# Nanobody mutants against a *Litoribacter ruber* zinc finger protein

The target was the DNA topoisomerase type IA zn finger domain-containing protein from *Litoribacter ruber*.

Target sequence, possibly one domain: MKEIEVKDKQQYLRKNHPFGRKLGLEERKKCIHCDLVFLAGDYKVFKDRNGDEYICCPNAPECEGTVIDWVDVEG

Starting nanobody, numbered sequentially: QVQLVESGGGLVQAGGSLTLSCVASGRTLEDLVMGWFRQAPGKEREFVAAIIWSMGRTNYADSVKGRFTISRDDAKNTVYLQMNSLKPEETAVYYCAAADGESFRRAGGPEIYWGQGTQVTVSS

In silico complex, binder last:
């Protein structure tokens, strides 16, 4: 997998969320895999050998979490 | 190929509760992500909740957290959505949805199998 840059991260996130959710970049999330608390806008995008893209945790590639693994932050 | 049949919709007073059911057939559910979406008149279909079948891990839209619970029954190949403290703005057609779990992690998402929908009406 290779990390790629996205020009408009808000538009990309809105268009490409696998659940169709409309997340704002300023929403605080926690990755259930690594427990990192982050702003949604800090996500990374990776592309695999087939050209498929994945919206990933900021700790990627070390963390395997993707956008469906993000939960709300308590408090 | 997966076929999804929803049930449990109806009319309920604001503050009330409903349980939706979705029975899946056509393939093993082992690798599926199943969930619920809803579409109010004149609005885009929006995510409500999902469960990764093999792990039992759940995901919820922010607007329903603490009020809605998604669950599964392996013996019946059934996913449930328990909806508590319902609000009038949650009036919508609720759709059961399923997709392959690995493909569901892809940006843009996989092909999603949809049920025909069940109407939920929350009166004030």
């Amino acid at each position: 997998m290779k990390e790629i840059e996205v020009k408009d991260k808000q538009q990309y996130l809105r268009k490409n969320h696998p659940f169709g959710r409309k997340l704002g970049l300023e929403e605080r999330k926690k990755c259930i895999h690594c427990d990192l608390v982050f702003l949604a806008g800090d996500y990374k995008v990776f592309k695999d050998r087939n050209g498929d893209e994945y919206i990933c945790c900021p700790n990627a590639p070390e963390c395997e979490g993707t956008v469906i693994d993000w939960v709300d932050v308590e408090g | 190929q997966v076929q999804l049949v929803e049930s449990g919709g109806g009319l309920v007073q604001a503050g009330g509760s409903l349980t939706l059911s979705c029975v899946a057939s056509g393939r093993t559910l082992e690798d599926l992500v199943m969930g619920w979406f809803r579409q109010a008149p004149g609005k885009e279909r929006e995510f409500v909740a999902a469960i990764i079948w093999s792990m039992g891990r759940t995901n919820y839209a922010d607007s329903v957290k603490g009020r809605f619970t998604i669950s599964r029954d392996d013996a019946k190949n059934t996913v449930y959505l328990q909806m508590n403290s319902l609000k009038p703005e949650e009036t919508a057609v609720y759709y059961c949805a399923a997709a392959d779990g690995e493909s569901f992690r892809r940006a843009g998402g996989p092909e999603i199998y949809w049920g025909q929908g069940t109407q939920v009406t929350v009166s004030s």

Every structure and binding effect described here is a computational prediction, not a measurement.

## V33F and G108P

Entry — V33F with G108P, binder against the target: a predicted regression from the running best, the starting design. In CDR1, V33 had rested against target F19, while the backbone of G108 in CDR3 had hydrogen-bonded to that of target N16. The mutant could not be placed reliably. Phenylalanine may have crowded F19, or proline, which is rigid and lacks a backbone NH, may have disturbed the loop.

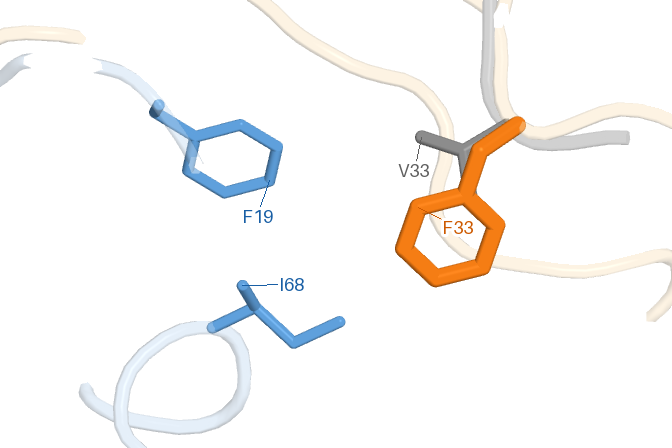
V33F laid onto the earlier pose near target F19 and I68, with the old side chain gray, the new one orange and target residues blue. In every panel, a dashed line is a polar contact in that particular model; only those that persist from model to model count as bonds in the text.

## R106W

Computationally, the binder carrying R106W bound unfavorably compared with the running best. R106 in CDR3 had lain against target D52 and Y54, forming a salt bridge with D52. Tryptophan could not supply that charge, a plausible cause, although the mutant's pose was uncertain.

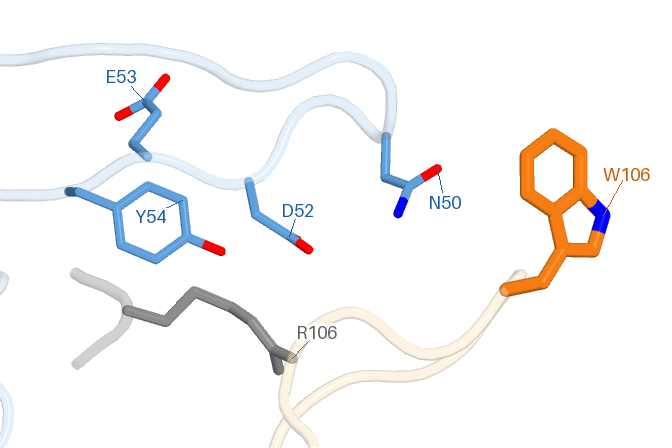
R106W laid onto the earlier pose near target D52, E53 and Y54.

## R57L and A107V

R57L with A107V was a predicted gain for binding. In CDR2, L57 gave up arginine's salt bridge to target D69 but still touched D69 and I32, and added V71. In CDR3, V107 kept the backbone bond to target E53 and extended its contacts to Y12 and N16, while binder G108 lost its bond to N16. Added nonpolar contact may have outweighed the polar losses. Both mutations were carried forward.

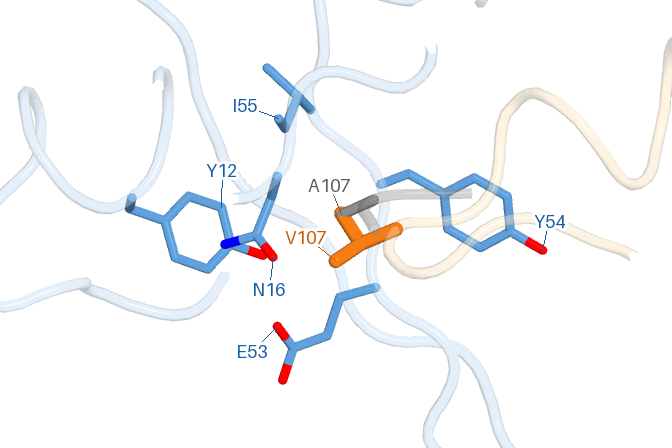
A107V with target Y12, N16, E53, Y54 and I55.

## V33Q and R106I

Entry — V33Q with R106I, binder against the target: a large predicted regression from the running best. No dependable pose emerged. The pair made a neighbor of target F19 polar and removed the charge facing target D52, and either could have hurt.

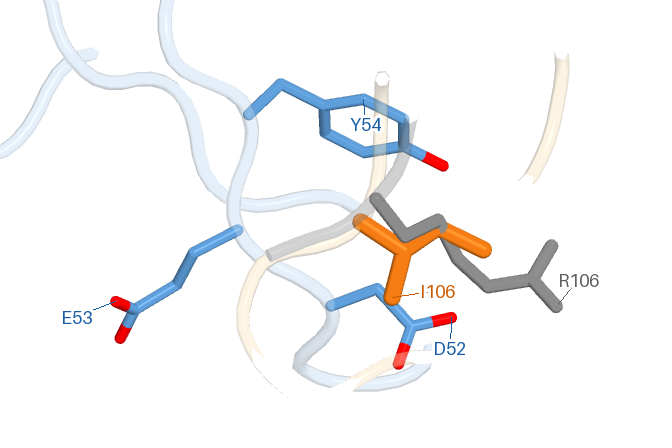
R106I near target D52, E53 and Y54.

## A99V

Computationally, the A99V binder bound less favorably than the running best. A99 in CDR3 had made no consistent target contact, and the mutant's placement was uncertain, so contacts did not explain the loss.

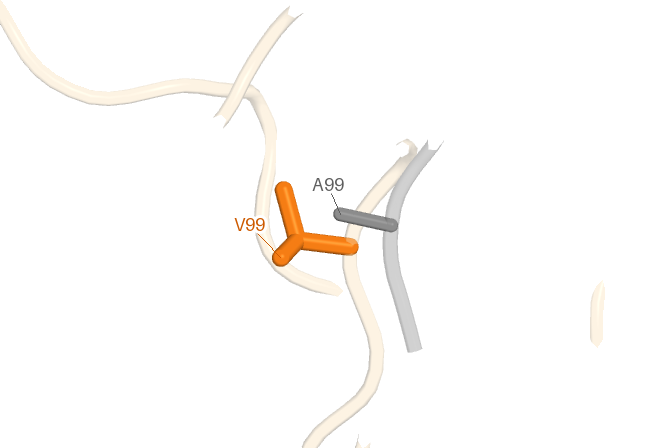
A99V, with no target residue close enough to draw.

## P110D

P110D was a predicted gain for binding. Neither residue at this CDR3 position touched the target consistently. Elsewhere, binder E102 gained a hydrogen bond to target Y54, binder F104 lost contact with target P18 and I68, and binder R106 lost its salt bridge. The benefit was presumably indirect, perhaps through loop shape. D110 was carried forward.

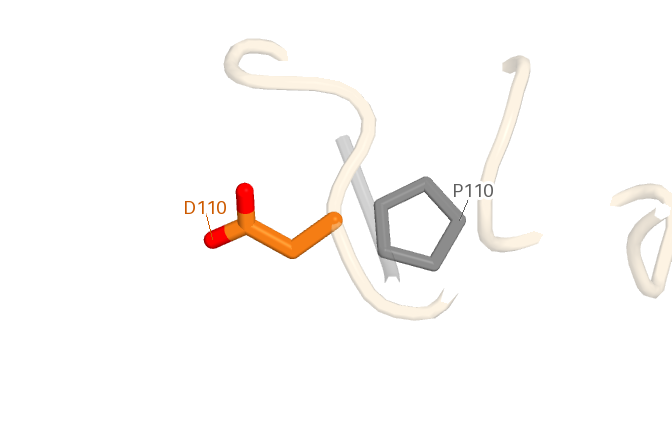
P110D, with no target residue close enough to draw.

## L57P, G101Y and F104L

Entry — L57P, G101Y and F104L, binder against the target: a predicted improvement on the running best. In CDR3, G101 had made no lasting contact, whereas Y101 lay against target I68 and D69 and hydrogen-bonded to H33 and D69. L104 traded target F19 for P18 and I68, and P57 retained only target I32.

Binder F37 also reached target F19, and binder R105 bonded to the backbone of target E64. The tyrosine looked a likely contributor, but its effect was not isolated. All three were carried forward.

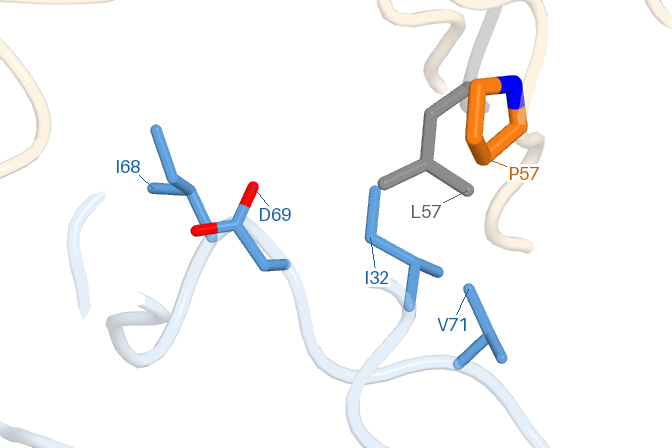
L57P with target I32, I68, D69 and V71.

## R105K

Computationally, the binder carrying R105K bound comparably to the running best. This CDR3 lysine kept contact with target Y54 and T66 but lost I68 and the E64 backbone bond. Binder D62 gained a salt bridge to target R21, which may have compensated. R105 stayed.

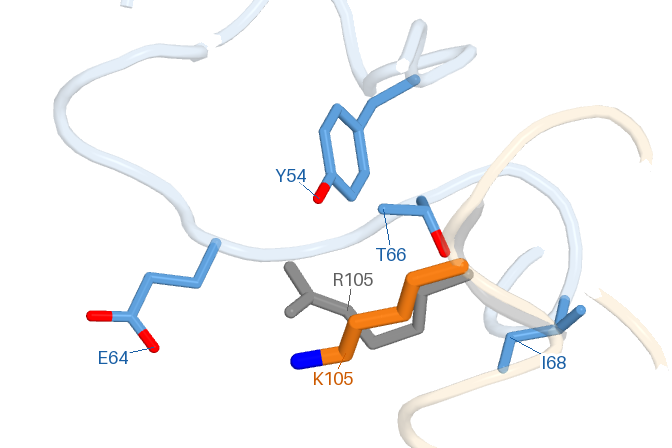
R105K with target Y54, E64, T66 and I68.

## V33I, I52M and N59G

V33I with I52M and N59G was a predicted loss for binding. I33 added target I68 to its F19 contact, and position 52 in CDR2 only grazed the target before and after. Glycine at 59, also in CDR2, removed hydrogen bonds to target R21 and the W70 backbone. New backbone bonds from binder T58 and Y60 to target D72 apparently did not make up for the losses.

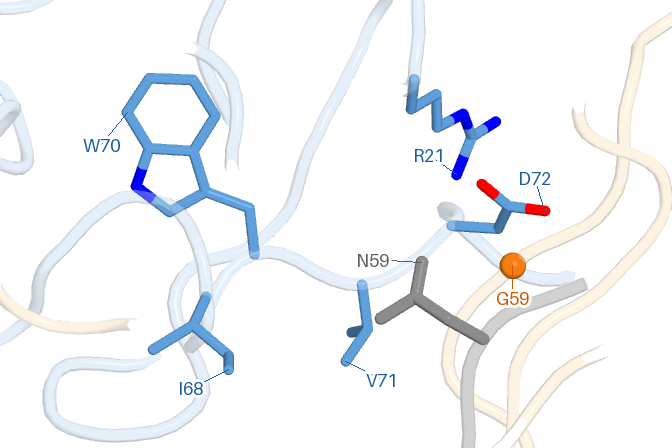
N59G with target R21, I68, W70, V71 and D72.

## V33Y and Y101G

Entry — V33Y with Y101G, binder against the target: a large predicted regression from the running best. Y33 touched target F19 and I68, but binder A50 lost F19. G101 lost the hydrogen bonds to target H33 and D69 and only brushed I68. Crowding at 33 and an emptied site at 101 were both plausible causes.

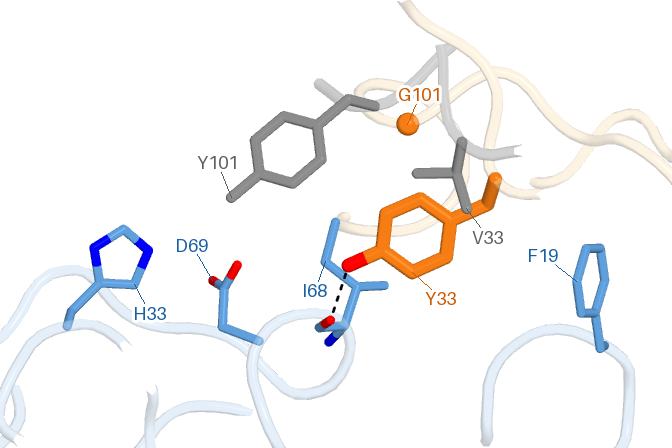
V33Y and Y101G with target F19, H33, I68 and D69.

## Y101F, R105K and I112L

Computationally, the binder carrying Y101F, R105K and I112L bound far less favorably than the running best. F101 still met target I68 but, lacking a hydroxyl, lost the bonds to H33 and D69. K105 shed the same contacts as before, and position 112 in CDR3 lost a marginal contact with target P18. Since R105K alone had been neutral, the missing hydroxyl was the leading suspect, though I112L was not excluded.

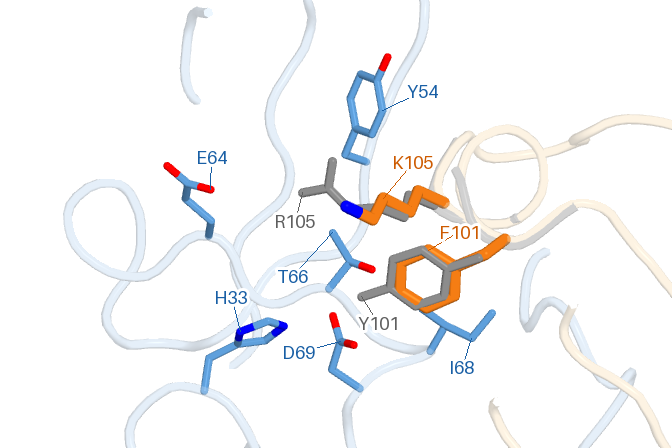
R105K and Y101F with target H33, Y54, E64, T66, I68 and D69.

## Y101G and R106H

Y101G with R106H was a large predicted loss for binding. G101 again abandoned target H33 and D69. H106 kept arginine's contacts with target D52 and Y54, but histidine is usually uncharged. Every mutant that removed Y101 had fared much worse, though always alongside other mutations.

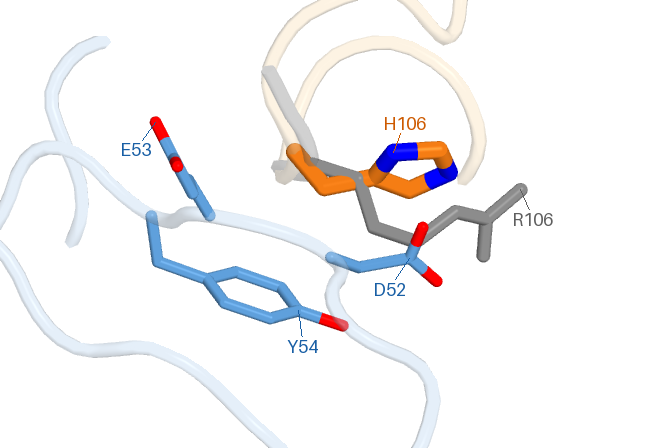
R106H with target D52, E53 and Y54.

## R106K

Entry — R106K, binder against the target: no appreciable predicted change from the running best. Lysine kept contact with target D52 and Y54 and restored the D52 salt bridge. Either long, positive side chain seemed to suit this acidic spot, with or without a steady bridge. R106 stayed.

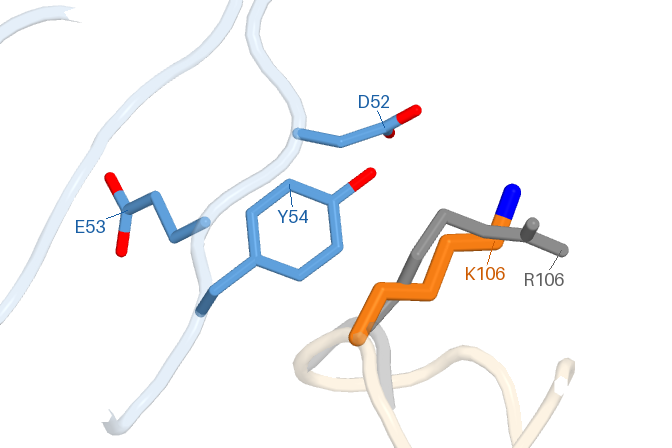
R106K with target D52, E53 and Y54.

## P57T, N59Q and V107A

Computationally, the binder carrying P57T, N59Q and V107A bound favorably compared with the running best. T57 touched target I32, as proline had. The longer Q59 kept the hydrogen bond to target R21, moved its backbone bond from W70 to I68, and reached F19. A107 withdrew from target N16, and binder G108 recovered its backbone bond there. Binder L104 also gained target F19, so fuller enclosure of that ring may have helped. All three were carried forward.

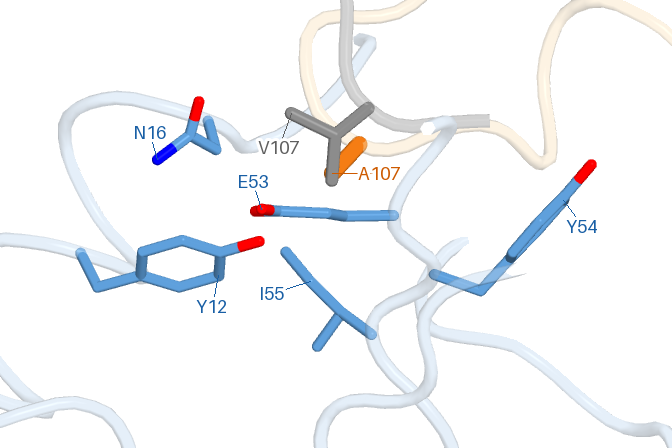
V107A with target Y12, N16, E53, Y54 and I55.

## T57P, Q59N and R105K

T57P with Q59N and R105K was a predicted loss for binding. P57 still met target I32, and K105 again lost target I68 and E64. N59 bonded to the backbone of target W70 but lost F19, R21 and I68. That suggested glutamine's extra reach mattered, although the effects were not separated.

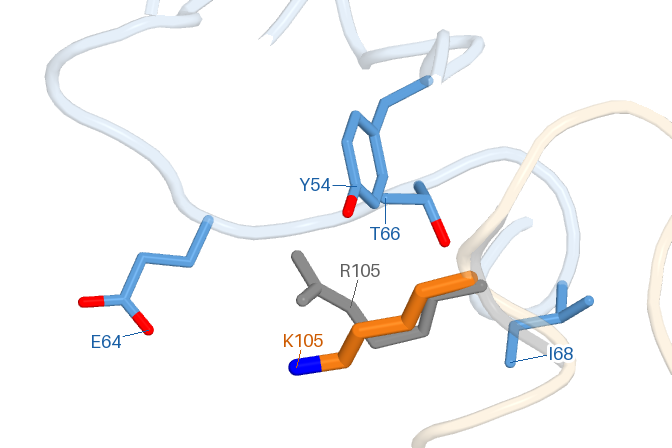
R105K with target Y54, E64, T66 and I68.

## R106W on the updated binder

Entry — R106W, binder against the target: a large predicted regression from the running best. Tryptophan touched target D52 and Y54 just as arginine had, so the contacts alone did not explain the drop. Given the tolerance for lysine, lost positive charge near D52 was a reasonable inference, with bulk another possibility.

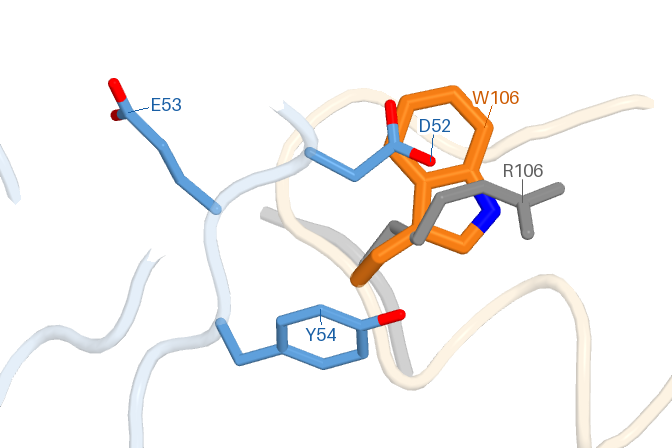
R106W with target D52, E53 and Y54.

## T57P

Computationally, the T57P binder bound about as well as the running best. Both residues rested against target I32, so threonine's hydroxyl seemed dispensable. This strengthened the case against Q59N in the earlier triple mutant. T57 stayed.

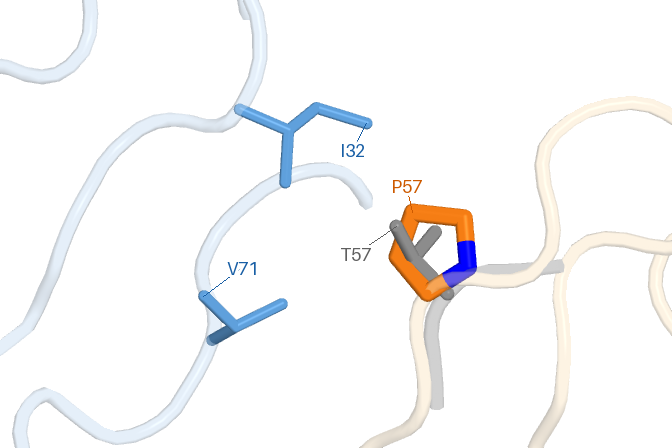
T57P with target I32 and V71.

## A107V

A107V was binding-neutral in the predictions. Valine kept the contacts with target E53 and I55 and added N16, but binder G108 lost its N16 backbone bond, an apparently even trade. A107 stayed. With reversals at 57 and 107 each neutral, N59Q became the likeliest source of their shared gain.

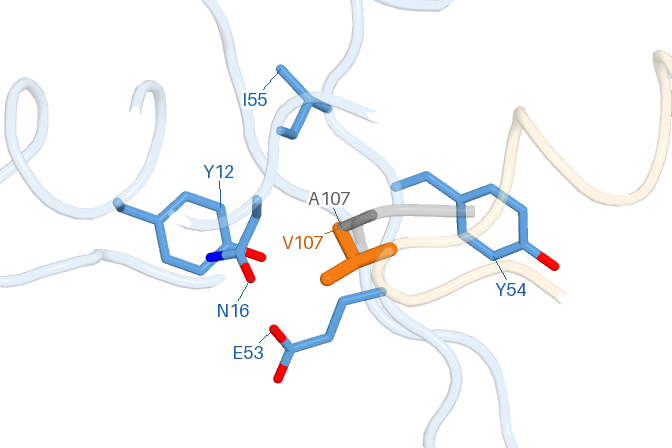
A107V with target Y12, N16, E53, Y54 and I55.

## What the predictions favored

The best design carried R57T, N59Q, G101Y, F104L and P110D. It had a confidently modelled interface and was predicted to bind far better than the start.

Final sequence: QVQLVESGGGLVQAGGSLTLSCVASGRTLEDLVMGWFRQAPGKEREFVAAIIWSMGTTQYADSVKGRFTISRDDAKNTVYLQMNSLKPEETAVYYCAAADYESLRRAGGDEIYWGQGTQVTVSS

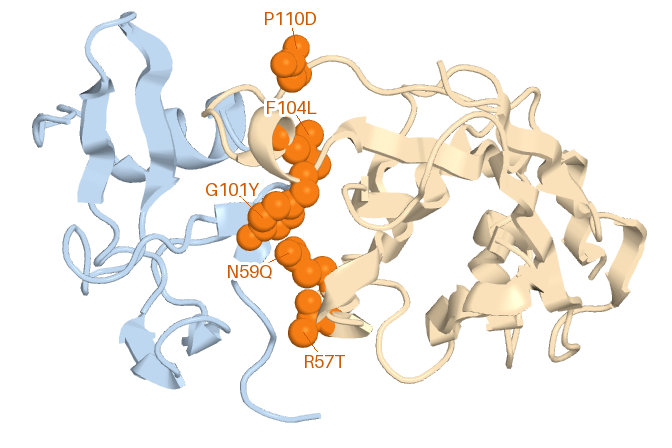
The final complex, with the target pale blue, the binder pale orange and side chains that differ from the start as orange spheres.

The predictions favored a largely nonpolar cradle for target F19, built from binder V33, F37, F47, A50 and L104. Glutamine at 59 completed it while bonding to target R21 and the I68 backbone. At binder 101 they favored tyrosine, with a ring to cover target I68 and a hydroxyl suited to H33 and D69.

Binder 106 needed arginine or lysine beside target D52, and either served at 105 against target Y54 and T66. Alanine or valine at binder 107 preserved backbone pairing with target E53, threonine or proline at 57 met target I32, and aspartate at 110 helped without direct contact.

The predictions argued against tryptophan at 106 and valine at 99. On evidence from combined mutations only, they also disfavored replacing Y101, shortening Q59, enlarging V33 and putting proline at 108.